Designing a minibinder against a bacterial CoA-binding domain protein

The starting design is a helical minibinder of 66 residues that lays its second and third helices against a bacterial CoA-binding domain protein. Every structure and every effect described here comes from computer prediction, and none has been confirmed by experiment.

Target sequence: MTMNHTKRLDFKKIKTIAIVGLSDKPDRPSYKVGKYLLEKGFKIFPINPNIKEVFGLKSYPNLISINQLIDVVDIFRKSEFVEAIVDEAIKIGAKIIWMQEGVINENAATKARSAGLTVVMNMCMMKAHKKC

Starting design: QEESLFSEAEMREMLQFFRAMLENGTASEEDEYNIERILQKFAQRPQPSEAVQRIARNLYRKLKAQ

On the binder's second helix, Glu30 forms a salt bridge with target Lys43, and Tyr33 rests against target Lys15 while hydrogen bonding to Asp71. Binder Arg37 lies against target Leu69 and Lys95, pairs with Asp71 and bonds to the backbone of Ile70. Binder Lys41 reaches the backbone of target Gly93.

Ser49, in the binder's connecting loop, meets target Lys91. On the third helix, Ala51 and Val52 cover target Ile92, and Ile55 lies along target Asn67, Gln68 and Leu69. Binder Arg54 and Asn58 both hydrogen bond to target Asn67, with Arg54 also holding the backbone of target Ile64. Each round makes replacements in the working design, meaning the best design so far, and is judged against it.

Round 1 tries S49D + V52D + N58A. Ser49 hydrogen bonds to the backbone of target Lys91, Val52 sits against target Ile92, and Asn58 bonds to target Asn67. The variant is a far poorer predicted binder and is dropped. It cannot be placed reliably on the target, so there are no new contacts to read. Putting a charge against nonpolar Ile92 is plausibly costly, as is removing the amide that meets Asn67, but the three effects cannot be separated.

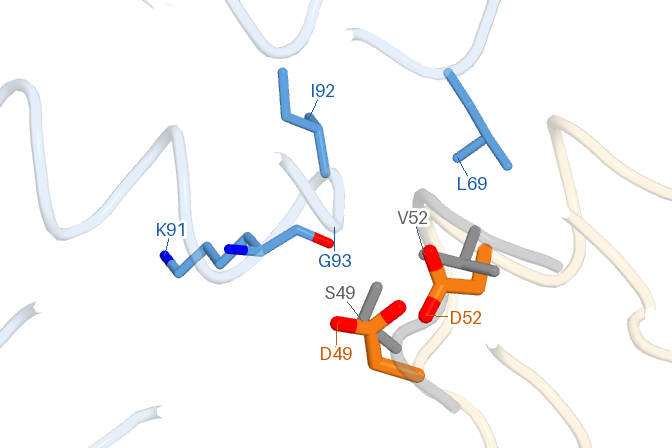
V52D and S49D are overlaid on the earlier pose near target Leu69, Lys91, Ile92 and Gly93, with old side chains gray, new ones orange and target residues blue. Each close-up shows one of several predicted models, with close polar atoms joined by dashes; the text follows the consensus of the predictions, so the two can differ.

Round 2 tries A9E + K41L + A51P. Ala9, on the first helix, has no lasting contact with the target, Lys41 bonds to the backbone of target Gly93, and Ala51 touches target Ile92. The set is predicted to strengthen binding and becomes the working design. Pro51 now meets target Ile64 as well as Ile92, Leu41 gives up the hydrogen bond and just grazes target Leu69 and Gly93, and Glu9 stays out of contact. Proline is often tolerated near the start of a helix, and its ring may cover the two isoleucines more fully, though the gain belongs to the set as a whole.

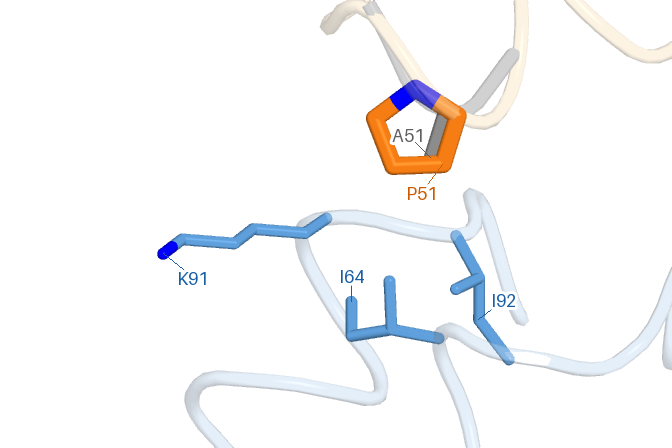
A51P is shown with target Ile64, Lys91 and Ile92.

Round 3 makes N34Y + S49N + V52I. Asn34, on the second helix, only brushes target Leu69, while Ser49 bonds to the target's Lys91 backbone and Val52 contacts its Ile92. The result is a poorer predicted binder and is not kept. Tyr34 bonds to target Gln68 and lies against Gln68 and Leu69, and Ile52 reaches target Gly93 as well as Ile92. Asn49 still touches Lys91 but lacks the backbone bond. That loss may outweigh the additions, or the larger side chains may fit less comfortably.

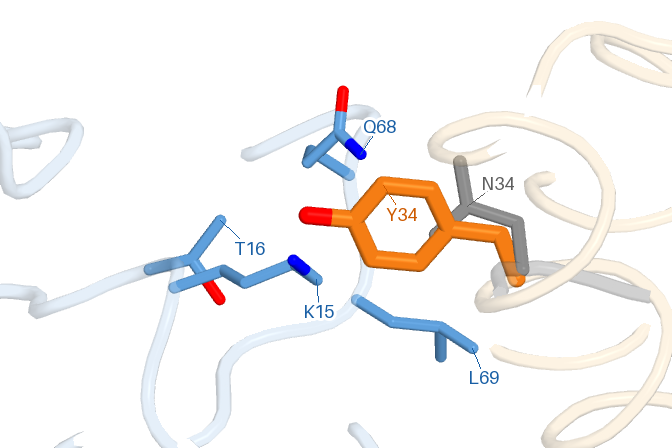
N34Y is shown with target Lys15, Thr16, Gln68 and Leu69.

Round 4 brings Y33H + L41A + K62R. Tyr33 contacts target Lys15 and Asp71, Leu41 grazes target Leu69 and Gly93, and Lys62 on the third helix has no steady partner. These replacements are predicted to weaken binding, so the working design stands. His33 keeps both the Lys15 contact and the hydrogen bond to Asp71, whereas neither Ala41 nor Arg62 engages the target. The visible loss is at position 41, which suggests, without isolating it, that even light nonpolar contact there is useful.

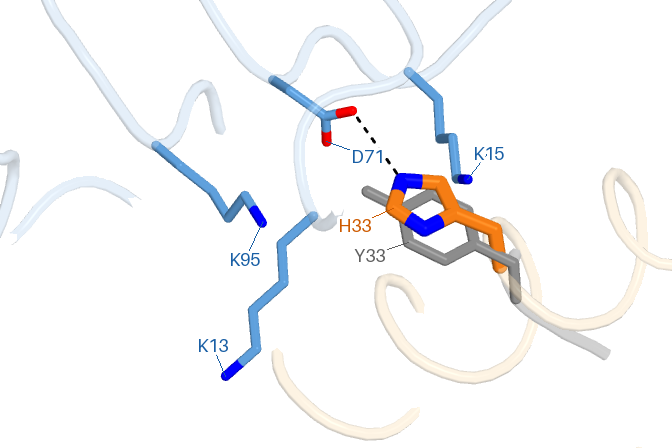
Y33H is shown with target Lys13, Lys15, Asp71 and Lys95.

Round 5 tests Y33Q + I38V + P51D. Tyr33 meets target Lys15 and Asp71, Ile38 on the second helix lightly touches target Leu69, and Pro51 covers target Ile64 and Ile92. Predicted binding weakens greatly, and the variant is discarded. No dependable bound arrangement emerges. Aspartate would be an awkward neighbor for two isoleucines, and losing the ring at 33 or shortening residue 38 could add to the cost.

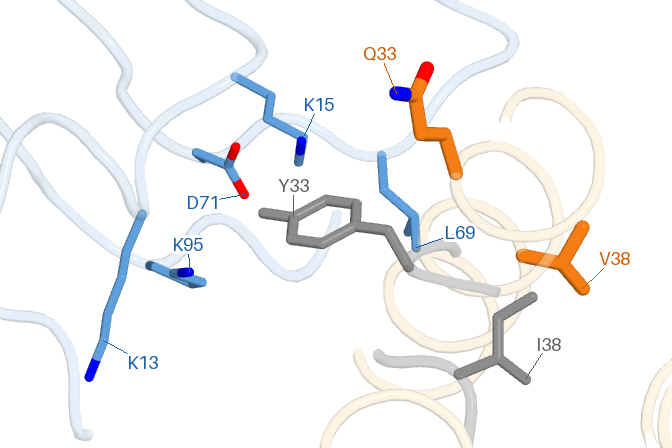
Y33Q and I38V are overlaid on the earlier pose near target Lys13, Lys15, Leu69, Asp71 and Lys95.

Round 6 makes one replacement, N34Q, where asparagine only brushes target Leu69. This is a far better predicted binder and becomes the working design. Gln34 lies against target Gln68 and Leu69 and hydrogen bonds to the Leu69 backbone. Its neighbors also settle in: Glu30 rests against target Lys43, Tyr33 bonds to the backbone of target Lys13, and Leu41 closes on target Gly93. One extra methylene apparently lets the same amide reach the main chain of a target loop, where backbone groups are often free to take partners.

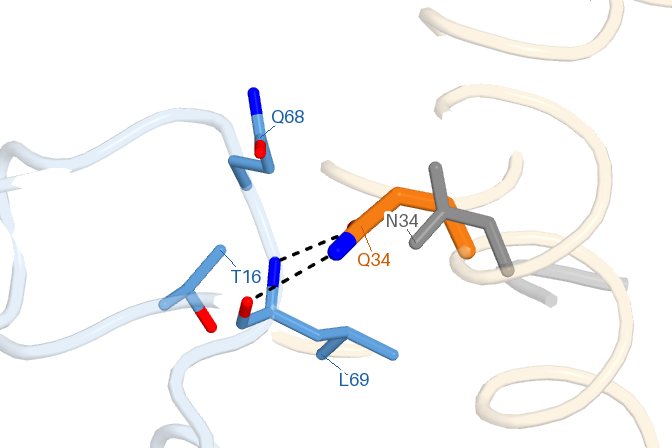
N34Q is shown with target Thr16, Gln68 and Leu69.

Round 7 tries N58T on the third helix, where asparagine both touches and hydrogen bonds to target Asn67. The replacement is predicted to weaken binding, and Asn58 stays. Thr58 hardly reaches Asn67. Elsewhere, Arg37 loses its bond to target Ile70, Leu41 eases off target Gly93, and Pro51 trades target Ile64 for Lys91. The short, branched threonine probably cannot span the gap that the amide bridges.

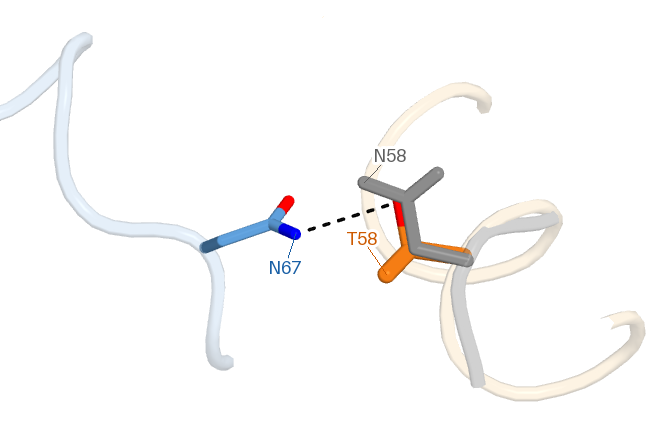
N58T is shown with target Asn67.

Round 8 combines Q34L + R37S + V52W. Gln34 holds the backbone of target Leu69, Arg37 bonds to the backbones of target Ile70 and Gly93 and pairs with Asp71, and Val52 rests on target Ile92. The combination is a much poorer predicted binder and is set aside. Its position on the target is uncertain. Each replacement offers a possible cause: leucine has no side-chain group for hydrogen bonding, serine lacks arginine's reach, and tryptophan may be too bulky for a valine's place.

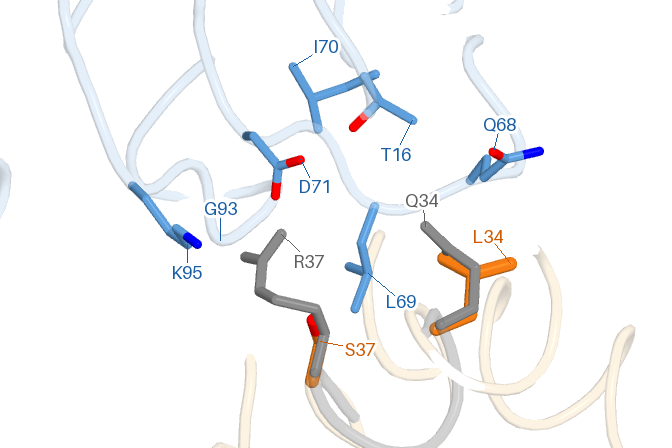
R37S and Q34L are overlaid on the earlier pose near target Gln68, Leu69, Ile70, Asp71, Gly93 and Lys95.

Round 9 tests I38L + V52Q + N58Q. Ile38 skims target Leu69, Val52 contacts target Ile92, and Asn58 bonds to target Asn67. Binding is predicted to weaken, and none of the three is kept. Leu38 sits more firmly on Leu69, and Gln52 bonds to the target's Lys91 backbone while touching Ile92 and Gly93. However, Gln58 loses the hydrogen bond to Asn67, and Leu41 draws back from Gly93. Both losses echo round 7, suggesting that position 58 needs asparagine's particular geometry, although the other replacements may contribute.

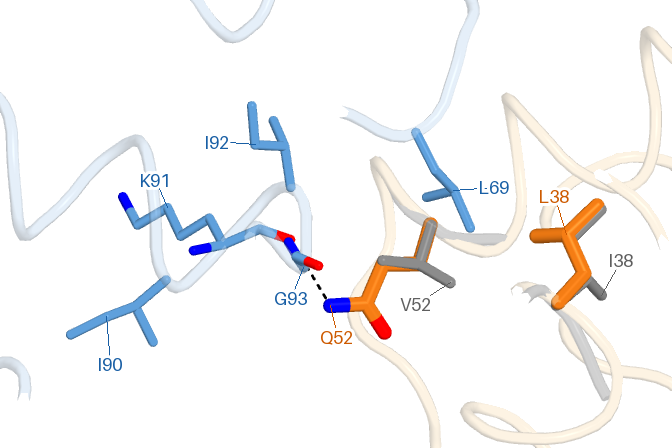
V52Q and I38L are shown with target Leu69, Ile90, Lys91, Ile92 and Gly93.

Round 10 tries Y33H alone. By now Tyr33 lies against target Lys15 and Asp71 and hydrogen bonds to Asp71, Lys95 and the Lys13 backbone. The replacement is predicted to strengthen binding and joins the working design. His33 still touches Lys15 and Asp71 but bonds only to Asp71. Binder Arg37 loses its salt bridge to Asp71 and its bond to target Ile70, while its charge no longer sits close to that of target Lys95. Relief of that repulsion may help, but the contacts do not clearly explain the gain. The loss in round 4 now looks more likely to come from the accompanying replacements, though that design also lacked Gln34.

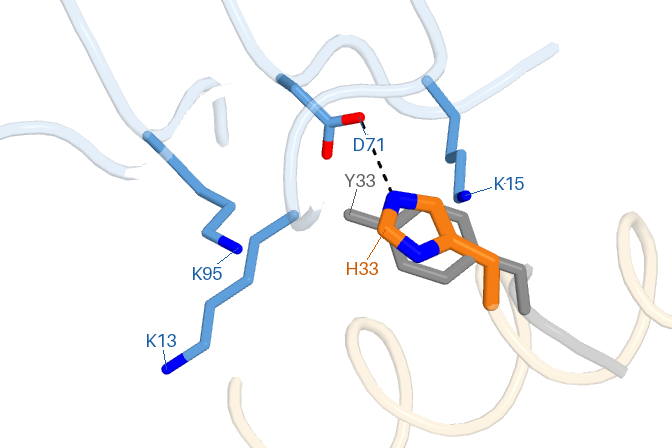
Y33H is shown among target Lys13, Lys15, Asp71 and Lys95.

Round 11 makes E29P + I35A + R61K. On the second helix, Glu29 just reaches target Lys15 and Ile35 has no steady target contact, nor does Arg61 on the third. Predicted binding is essentially unchanged, so the working design remains. None of the new residues engages the target. Arg37 regains its links to target Ile70 and Asp71 along with its closeness to the charge of Lys95, changes that may offset one another.

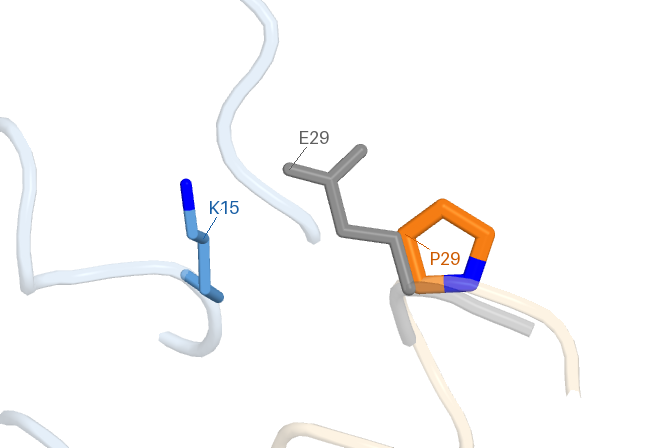
E29P is shown with target Lys15.

Round 12 tries R37Y. The arginine lies against target Leu69 and Lys95 and bonds to the Gly93 backbone. The variant is a far poorer predicted binder, and Arg37 is retained. Tyr37 touches target Leu69, Ile70, Asp71 and Lys95 and bonds to the backbones of Ile70, Gly93 and Lys95, but the binder shifts on the target and Leu41 loses its hold on Gly93. The rigid ring may gain its contacts by displacing the rest of the interface, where flexible arginine can adapt. A residue with more contacts need not make a better design.

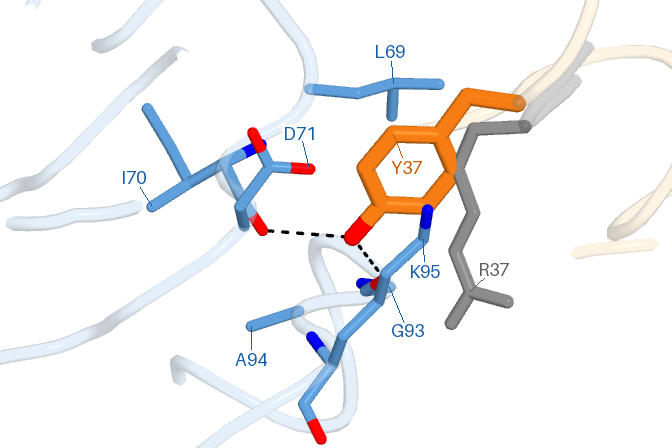
R37Y is shown with target Leu69, Ile70, Asp71, Gly93, Ala94 and Lys95.

Round 13 reverses a charge with E32R, at a second-helix position without steady target contact. Predicted binding stays about level, and the replacement is not adopted. Arg32 finds no partner either, which probably explains why its charge matters so little despite being next to His33.

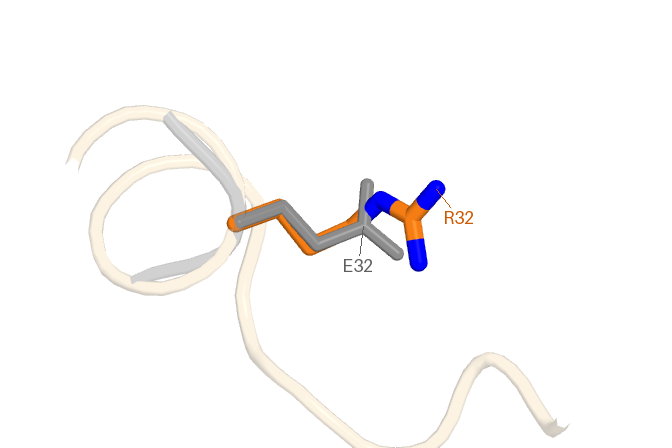
E32R is shown with no target residue near enough to draw.

Round 14 tests R61K alone, where the arginine has no lasting contact with the target. The variant is a comparable predicted binder, and Arg61 stays. Lysine keeps the positive charge and likewise remains outside the interface, consistent with round 11.

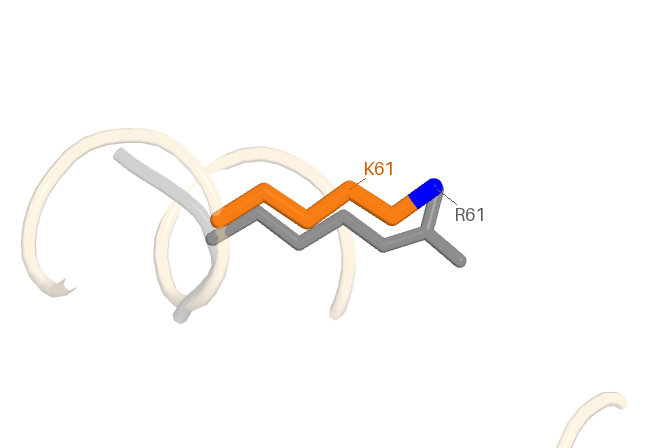
R61K is shown with no target residue close by.

Round 15 shortens an acidic side chain with E30D. Glu30 forms a salt bridge with target Lys43. There is little change in predicted binding, and the working design keeps glutamate. Asp30 pairs with target Lys15 instead. With two lysines available, this part of the target seems able to accommodate either length of acid.

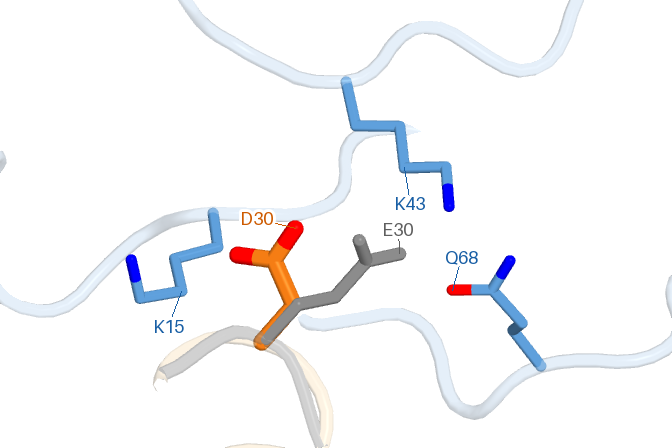
E30D is shown with target Lys15, Lys43 and Gln68.

Round 16 tries E29N, where glutamate makes only glancing contact with target Lys15. The replacement is predicted to weaken binding sharply and is dropped. The binder no longer takes up a reliable position on the target. Loss of the negative charge is not a sufficient reason, since the variant with proline here was tolerated in round 11. The contacts leave this result unexplained.

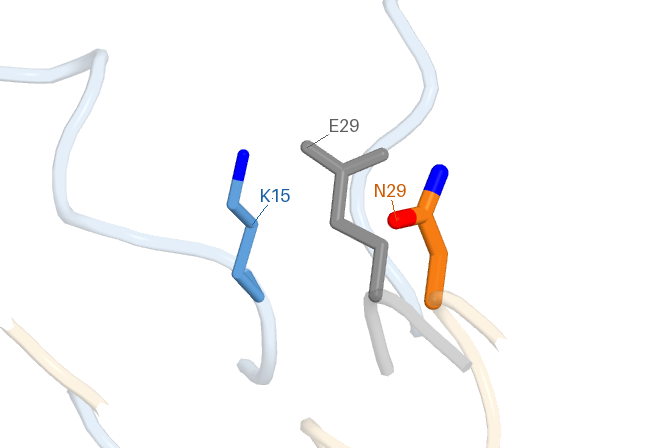
E29N is overlaid on the earlier pose near target Lys15.

Round 17 makes S7T in a loop near the binder's amino terminus, where serine has no steady target contact. Predicted binding is much the same, and Ser7 remains. Thr7 does not engage the target either, so its added methyl group presumably has nothing to act on.

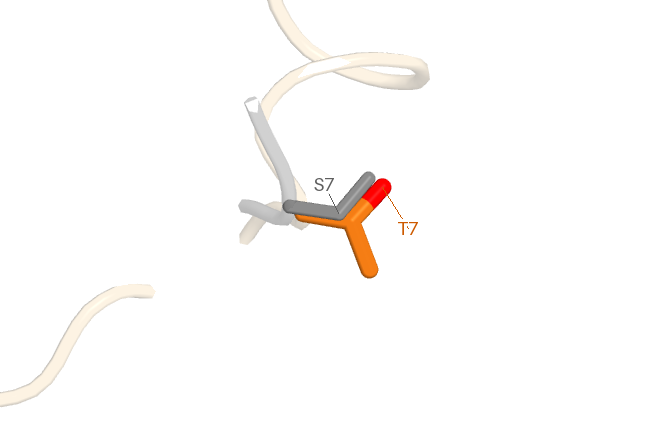
S7T is shown with no target residue within drawing range.

The best design overall is the one reached in round 10, carrying A9E + Y33H + N34Q + K41L + A51P. It is a far better predicted binder than the starting design, and its interface is modelled with confidence.

Final design: QEESLFSEEEMREMLQFFRAMLENGTASEEDEHQIERILQLFAQRPQPSEPVQRIARNLYRKLKAQ

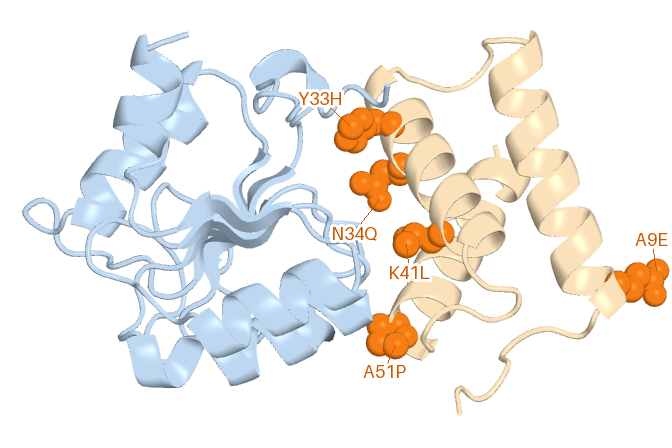
The whole final complex is shown with the target pale blue, the binder pale orange and the side chains that differ from the start as orange spheres.

On the binder's second helix, the predictions favor polar side chains that fit the target's loops. Glutamine at 34 reaches the backbone of target Leu69 and gives the clearest single gain. Histidine at 33 is preferred to tyrosine beside target Lys15 and Asp71, and arginine suits 37, against target Leu69, Gly93 and Lys95. Either acid at 30 finds a target lysine.

They also favor modest nonpolar side chains over target Ile64, Leu69 and Ile92, supplied by binder Ile38, Leu41, Pro51, Val52 and Ile55, though this evidence comes from grouped replacements or contacts alone. Around that patch, binder Ser49 bonds to the target's Lys91 backbone, and Arg54 and Asn58 hold its Asn67.

The predictions argue against tyrosine at 37, threonine at 58 and asparagine at 29. Less directly, they disfavor acids facing the target's isoleucines, great bulk at 52, alanine at 41 and glutamine at 58. The replacements tried at 7, 32 and 61, outside the interface, make little predicted difference.